# Shaping an antibody interface on a secondary thiamine-phosphate synthase enzyme

The surface covered by this binder is a helix and the loop that follows it, with a nearby strand at one edge. It belongs to a bacterial secondary thiamine-phosphate synthase enzyme, and the binder is an antibody Fv.

Target sequence: MIEINSQRRDQMINITSEIEAYLHHHRCDTGILVLFVRHTTAALTINENADPDVVTDLLTTLDKKIPWQDNYRHTEGNSAAHLKTSLFGCSETVLVRHGQLQLGTWQSIYLCEFDGPRRRQIDLQWLPTP

Starting design: VH: QVQLVQSGAEVVKPGASVKVSCKASGYTFTTYEIHWVRQAPGQGLEWIGSIFLLLSEENYAQKFQGRATLTVDTSISTAYMELSRLRSDDTAVYYCTREGRKGIYVLEVWGKGTTVTVSS VL: DIVMTQTPLSLSVTPGQPASISCKSSQSLLNSDRRYSLSWYLQKPGQSPQSLIYKVSKRLSGVPDRFSGSGSGTDFTLKISRVEAEDVGVYYCGQDTQGPDTFGSGTKVEIK

Co-folded model of the target and the binder:
Amino acid sequence: MIEINSQRRDQMINITSEIEAYLHHHRCDTGILVLFVRHTTAALTINENADPDVVTDLLTTLDKKIPWQDNYRHTEGNSAAHLKTSLFGCSETVLVRHGQLQLGTWQSIYLCEFDGPRRRQIDLQWLPTP
Amino acid sequence: QVQLVQSGAEVVKPGASVKVSCKASGYTFTTYEIHWVRQAPGQGLEWIGSIFLLLSEENYAQKFQGRATLTVDTSISTAYMELSRLRSDDTAVYYCTREGRKGIYVLEVWGKGTTVTVSS
Amino acid sequence: DIVMTQTPLSLSVTPGQPASISCKSSQSLLNSDRRYSLSWYLQKPGQSPQSLIYKVSKRLSGVPDRFSGSGSGTDFTLKISRVEAEDVGVYYCGQDTQGPDTFGSGTKVEIK
Repeated sequence: MIEINSQRRDQMINITSEIEAYLHHHRCDTGILVLFVRHTTAALTINENADPDVVTDLLTTLDKKIPWQDNYRHTEGNSAAHLKTSLFGCSETVLVRHGQLQLGTWQSIYLCEFDGPRRRQIDLQWLPTP
Repeated sequence: QVQLVQSGAEVVKPGASVKVSCKASGYTFTTYEIHWVRQAPGQGLEWIGSIFLLLSEENYAQKFQGRATLTVDTSISTAYMELSRLRSDDTAVYYCTREGRKGIYVLEVWGKGTTVTVSS
Repeated sequence: DIVMTQTPLSLSVTPGQPASISCKSSQSLLNSDRRYSLSWYLQKPGQSPQSLIYKVSKRLSGVPDRFSGSGSGTDFTLKISRVEAEDVGVYYCGQDTQGPDTFGSGTKVEIK
């Protein structure tokens, strides 16, 4: 399990380096890594790592389309976070070969915070394959 | 440039404690393991323990269980090794060292060492 | 704890001649992914240790190709094909396969 501290209400945090450190520490060579977030207001996604405007556009557009304040019935007032979380999902599956995440040149793994700042936990399950 | 800068030499009395610092720079501190290794005068290398902040894991050699405590302060990228109930045979150079990453399974970067002398 | 035994304890070598250092472990260094986690370090006089080889045979960046590592199971060897003056120091093998990390007792290499 990895802990990540978010700094803002809406934030996409590149956690690729943390995942690589996990694989190294556990000597993971070839297999499947499952990532799971046990939270209802934070999610996982894989998206572009090269241009920070991609993250900015995603968060800005999500906030415009799913405003924090609307006629939501959820009394805690964070319905926007729950909606955004459901759109992205709470898990990711990543392929590993020769100790390396099989990501494309532009891909990184993001923890998507939608109700921060908070301490978030990401569970990892390693599944070795031939 | 990756560096591990250790605190200066210490002279301490038997029964006391010592706390050695190791300031890291040039890399992302939280995603690498920090190990501590000592070397008594004229002797070989002896592993004390390791700390991996990302997974909240600490490991100690059995000889040092209960006497050594490894900690970190992420706000200043600094690792610490505290050794208590010092004896004369704890006189040694104490090294902090960083394990590699991405399949490089070796203590890749070494501090210059901190000489700890236990003398009455 | 895995005990690492190095032989010889010291070596005196004519420049340009080969040197060979043995490292034997008290139990197999084969980990669960069928790899050996055996490393070699050099400590030059008055310096901190420096890593030379990891995973039995893989040289770190900047390590000359005259250094080679080999072995399997419990028996490992570091070879220097042509010893140079800069190679003087104490060589250590180390393992991190299981239990606490452990090191060999060291092999001192000197020039005749």

All structures and effects described here come from a prediction model rather than measurement, and real binding may differ. Numbering is sequential along each chain. Binder residues are labelled heavy or light, and all others belong to the target. Each step alters the template, the best design so far.

Initially, the heavy chain lies along the target helix from E18 to H25, while the light chain meets R27 and D29 in the loop.

## The heavy loops along the helix

Step 1 combines heavy R101Y in CDR-H3 with light S37L in CDR-L1, a predicted non-event for binding. The tyrosine gives up a salt bridge to E20 and contact with A21, while the leucine settles against R27. These effects may cancel, and the template stays.

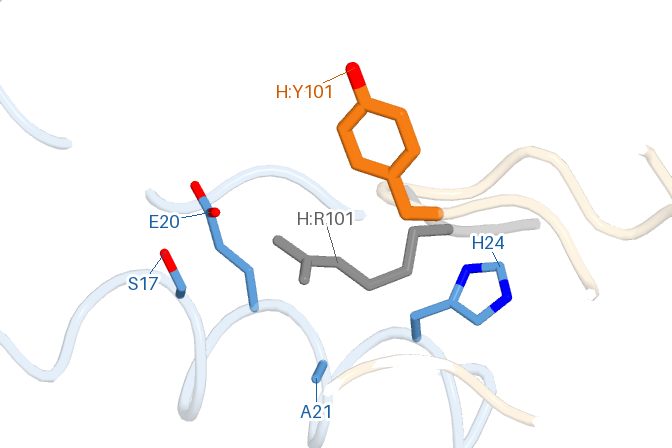
Heavy R101Y, old side chain gray and new orange, with target S17, E20, A21 and H24 in blue. Here and below, any dashes link polar atoms that lie close in one sampled model; the text goes by what most predictions agree on, which may be fewer bonds.

For the step 2 variant, heavy E33Y with heavy G103E, the modelled interface binds worse. The tyrosine preserves the hydrogen bond to H25. The glutamate reaches target H98 and G99 but sits near D29, and heavy E99 loses its salt bridge to R27. Charge repulsion is a plausible cause, and both changes are dropped.

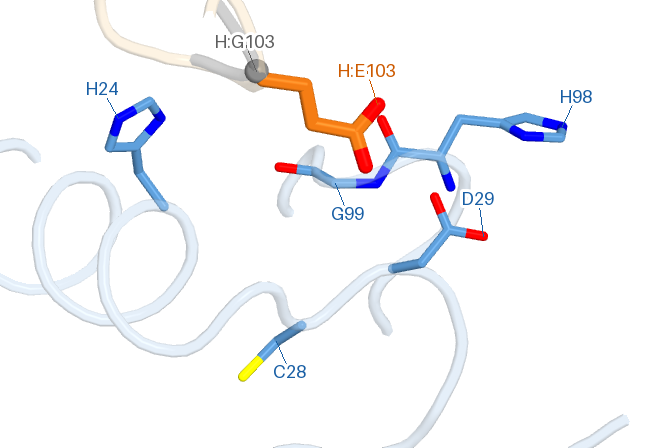
Heavy G103E with target H24, C28, D29, H98 and G99.

Introducing heavy F52W and heavy L54V into CDR-H2 in step 3 is expected to lower binding. The tryptophan spreads across Y22, H25 and H26, but the shorter valine leaves I2 and E18, and heavy L55 loses Y22 and H25. The pair seems to disturb the loop's fit and is discarded.

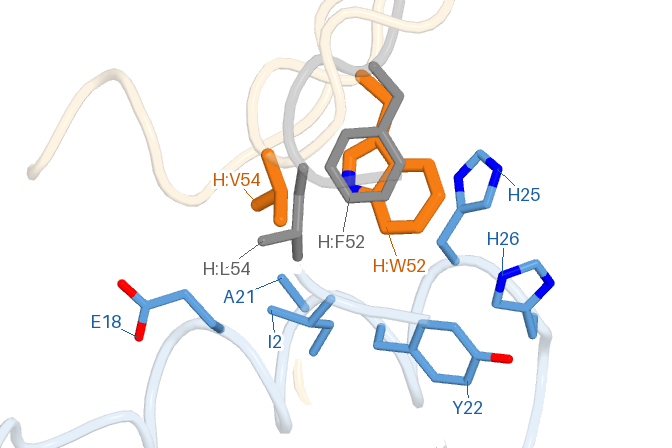
Heavy F52W and L54V with target I2, E18, A21, Y22, H25 and H26.

In step 4, heavy Y105G renders the modelled binder less sticky. The tyrosine ring rests against both H24 and R27, whereas glycine only grazes H24. The ring probably supports the junction of helix and loop, and it is retained.

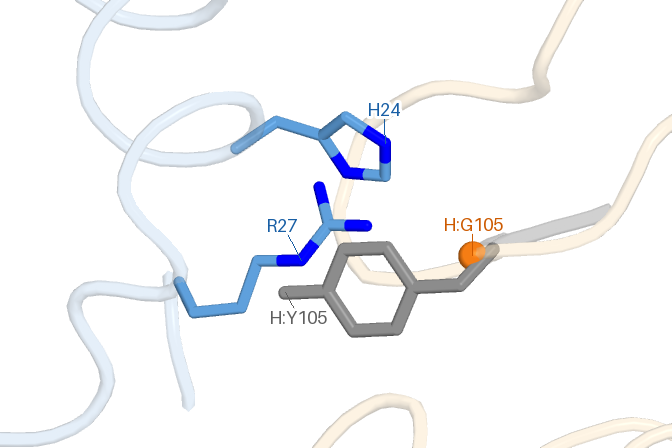
Heavy Y105G with target H24 and R27.

## CDR-H1 and CDR-L1 at the flanks

Step 5, heavy T31P with light R35G, makes the binder bind worse in the prediction. Proline loses the threonine's contact with E18, and glycine removes a salt bridge to D29. Either loss could be responsible, and neither change is kept.

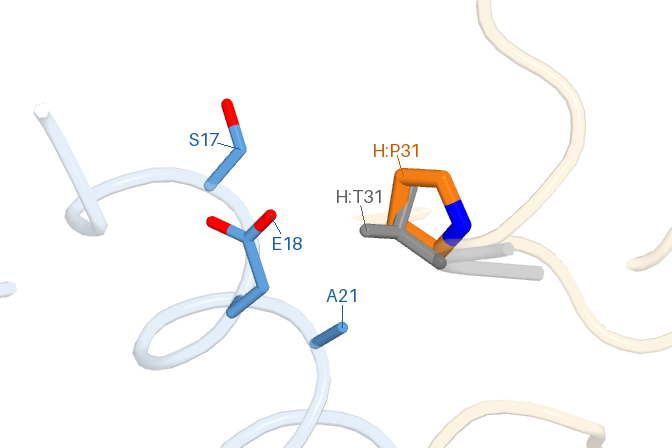
Heavy T31P with target S17, E18 and A21.

Step 6 brings heavy T31L and light D33M; predicted binding is enhanced. Leucine covers S17 as well as E18. Methionine lies against R27 and D29, which the aspartate hardly reached, and removes a negative charge near D29. Closer packing at either flank could explain the gain, and both changes enter the template.

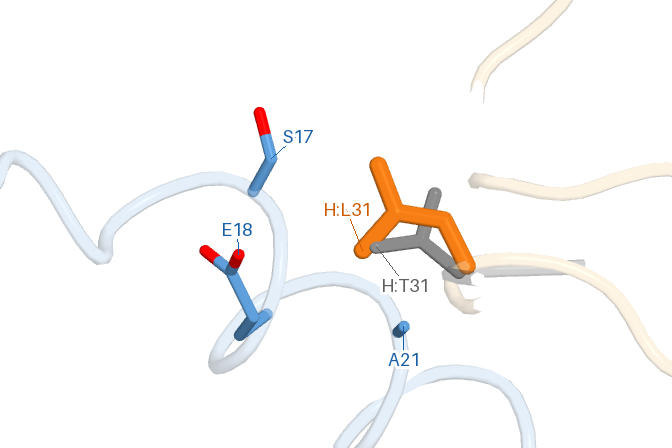
Heavy T31L with target S17, E18 and A21.

## Around the middle of the helix

Heavy K102Q, in step 7, is predicted to be neutral for binding. A salt bridge to E20 becomes a hydrogen bond, and the backbone bond to H24 survives. The positive charge therefore appears dispensable, although the template keeps lysine.

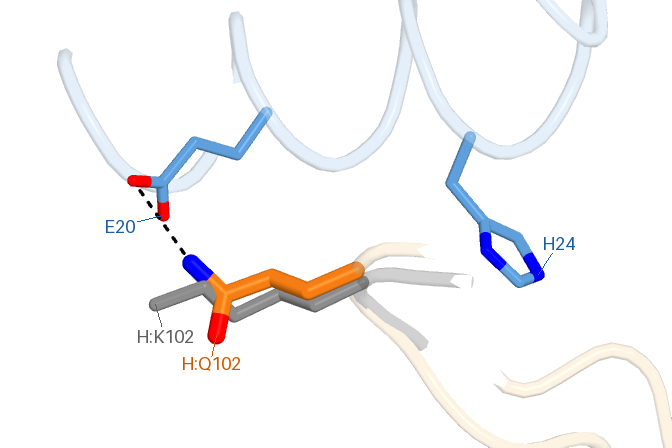
Heavy K102Q with target E20 and H24.

For the heavy F52Y variant of step 8, the computed interface binds worse. The ring still meets H25 but loses A21. Perhaps the site accommodates nothing larger than phenylalanine comfortably, which would also fit the tryptophan variant. Phenylalanine stays.

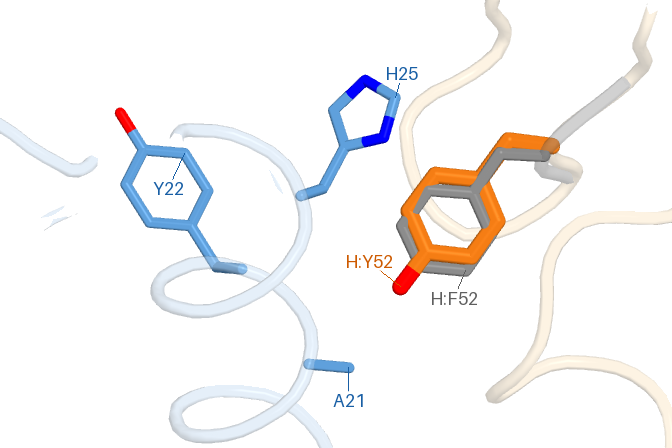
Heavy F52Y with target A21, Y22 and H25.

Introducing heavy R101G and light T97V in step 9 is expected to raise binding. Glycine forfeits the salt bridge to E20, heavy L31 gains contact with A21, and light position 97 makes no lasting contact before or after. The contacts do not clearly explain the gain. Both changes are carried forward.

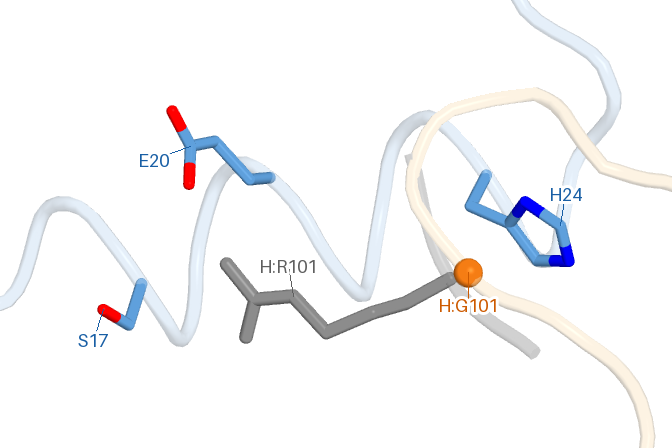
Heavy R101G with target S17, E20 and H24.

## Where the helix meets the loop

In step 10, light S32Y leaves the modelled binder less sticky. Serine only brushes R27, and tyrosine finds no stable contact, so the interface offers little explanation. The template keeps serine.

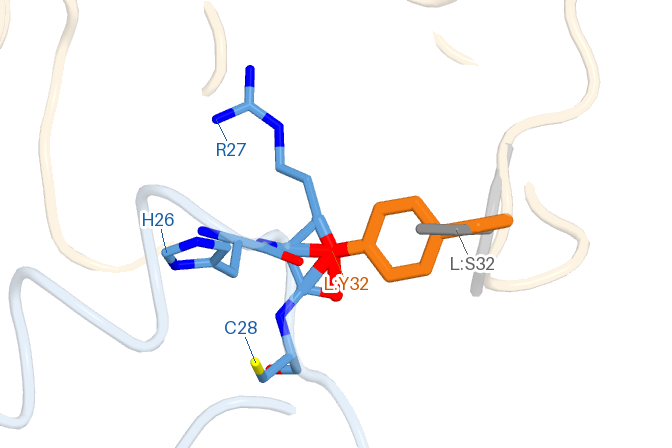
Light S32Y with target H26, R27 and C28.

Step 11, light N31D, makes the binder bind better in the prediction. Asparagine had no lasting contact, but aspartate lies against R27 and forms a salt bridge. Light S37 gains a hydrogen bond to the same arginine, while heavy E99 trades its bridge to R27 for contact with H24. Adding a complementary charge with almost no added bulk probably explains the benefit, and the change joins the template.

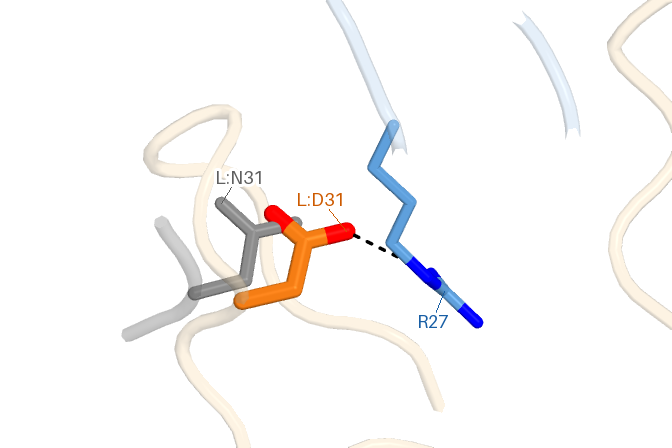
Light N31D with target R27.

Step 12 brings heavy E57D and heavy I104N; predicted binding is diminished. The shorter acid keeps its hydrogen bond to H25 but no longer rests against it, and light S37 loses its bond to R27. Heavy position 104 only skims H24 either way, though a polar residue might unsettle CDR-H3. Neither change is kept.

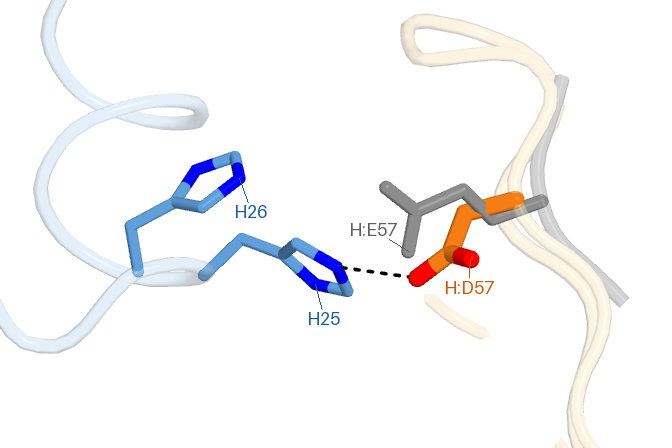
Heavy E57D with target H25 and H26.

Light S32K, in step 13, is a non-event for computed binding. Lysine, like serine, stays at the fringe of H26 and R27, apparently too loosely engaged for its charge to matter. The template is unchanged.

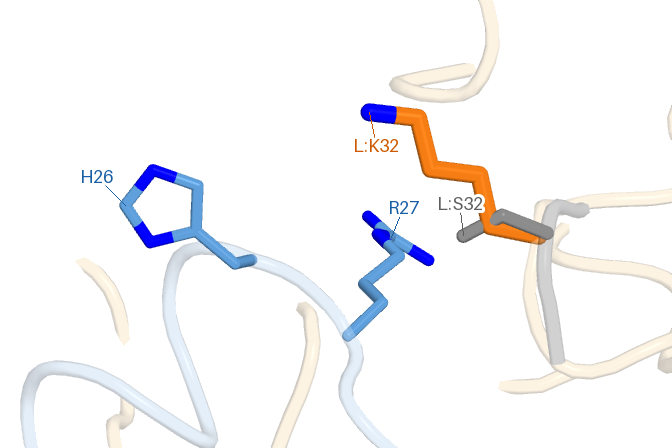
Light S32K with target H26 and R27.

## The start of the helix

For the heavy L31I variant of step 14, the modelled interface binds about as well as the template. Isoleucine keeps E18 but loses S17, suggesting that either large aliphatic side chain serves here. Leucine remains.

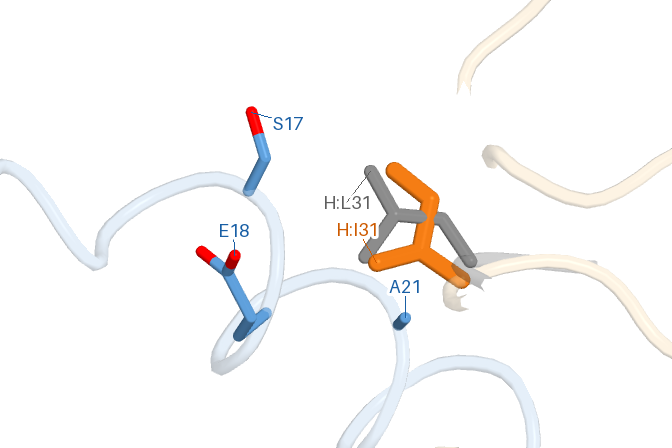
Heavy L31I with target S17, E18 and A21.

Introducing heavy L31P and heavy G101R in step 15 is expected to lower binding sharply. Proline gives up close contact with S17 and E18, and renewed salt bridges to E20 from heavy R101 and heavy K102 do not compensate. Proline is a suspect, as in step 5, but the arginine also reverses part of step 9. Both are discarded.

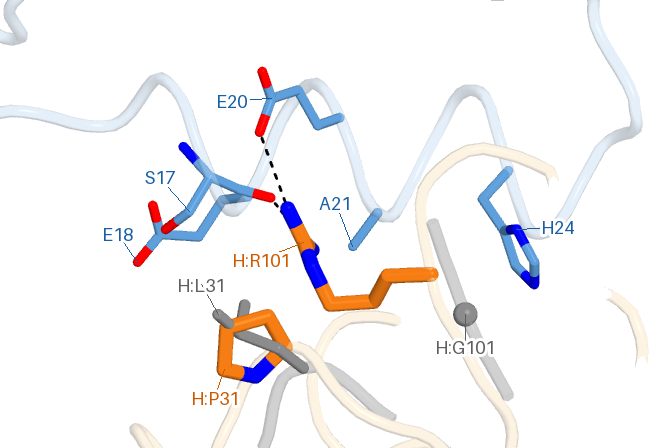
Heavy L31P and G101R with target S17, E18, E20, A21 and H24.

## CDR-L3 and its surroundings

In step 16, light D101Y renders the modelled binder no more or less sticky. Neither side chain holds a contact with the target, which probably explains the tolerance. The template stays.

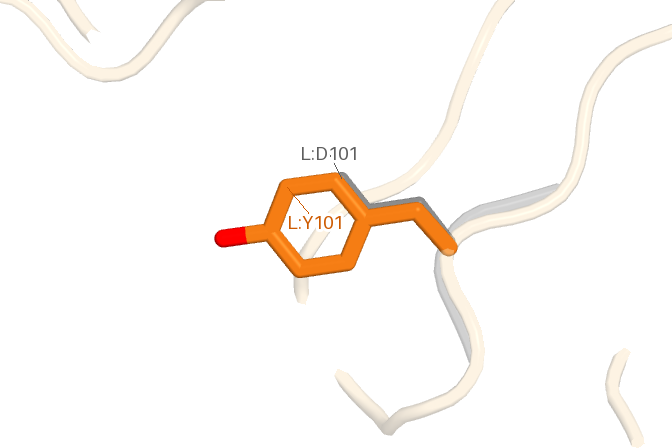
Light D101Y, with no target residue near enough to be drawn.

Step 17, heavy G101N with light D96W, makes the binder bind far worse in the prediction. Tryptophan replaces a salt bridge to R27 with packing and a backbone hydrogen bond, and light D31 loses its snug fit against that arginine. Asparagine adds a backbone bond to H24, while heavy K102 and heavy Y105 lose their hydrogen bonds to it. The lost charge, a rearranged CDR-H3 or both may be responsible, and the pair is dropped.

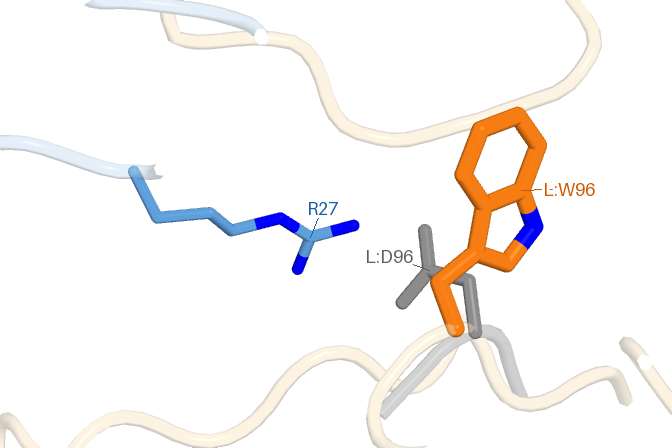
Light D96W with target R27.

## The whole interface

The best design is the template from step 11, carrying heavy T31L and R101G with light N31D, D33M and T97V. Its interface is modelled with confidence, and it is predicted to bind far better than the start.

Final design: VH: QVQLVQSGAEVVKPGASVKVSCKASGYTFTLYEIHWVRQAPGQGLEWIGSIFLLLSEENYAQKFQGRATLTVDTSISTAYMELSRLRSDDTAVYYCTREGGKGIYVLEVWGKGTTVTVSS VL: DIVMTQTPLSLSVTPGQPASISCKSSQSLLDSMRRYSLSWYLQKPGQSPQSLIYKVSKRLSGVPDRFSGSGSGTDFTLKISRVEAEDVGVYYCGQDVQGPDTFGSGTKVEIK

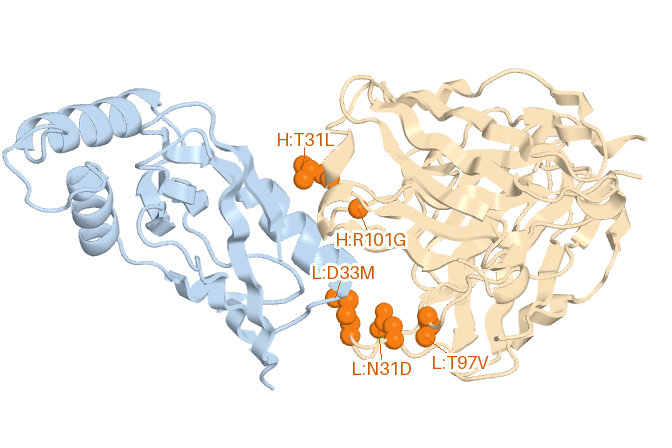
The final complex, target pale blue and binder pale orange, with side chains that differ from the start as orange spheres.

At the target loop, the predictions favor acids around R27. Light D31 has the clearest support because it was introduced alone, and light D96 supplies another salt bridge. Along the helix, they favor heavy Y105 across H24 and R27, and heavy F52 against H25, accompanied by heavy L54, L55 and E57.

At the flanks, they favor leucine or isoleucine at heavy 31 and methionine at light 33, although that gain came from a paired change, as did the gain with heavy G101 and light V97. Salt bridges to E20 appear optional.

The predictions disfavor a larger ring at heavy 52, glycine at heavy 105 and tyrosine at light 32. On the less certain evidence of paired changes, they also argue against proline at heavy 31, an acid at heavy 103 near target D29, and trading the charge of light D96 for bulk.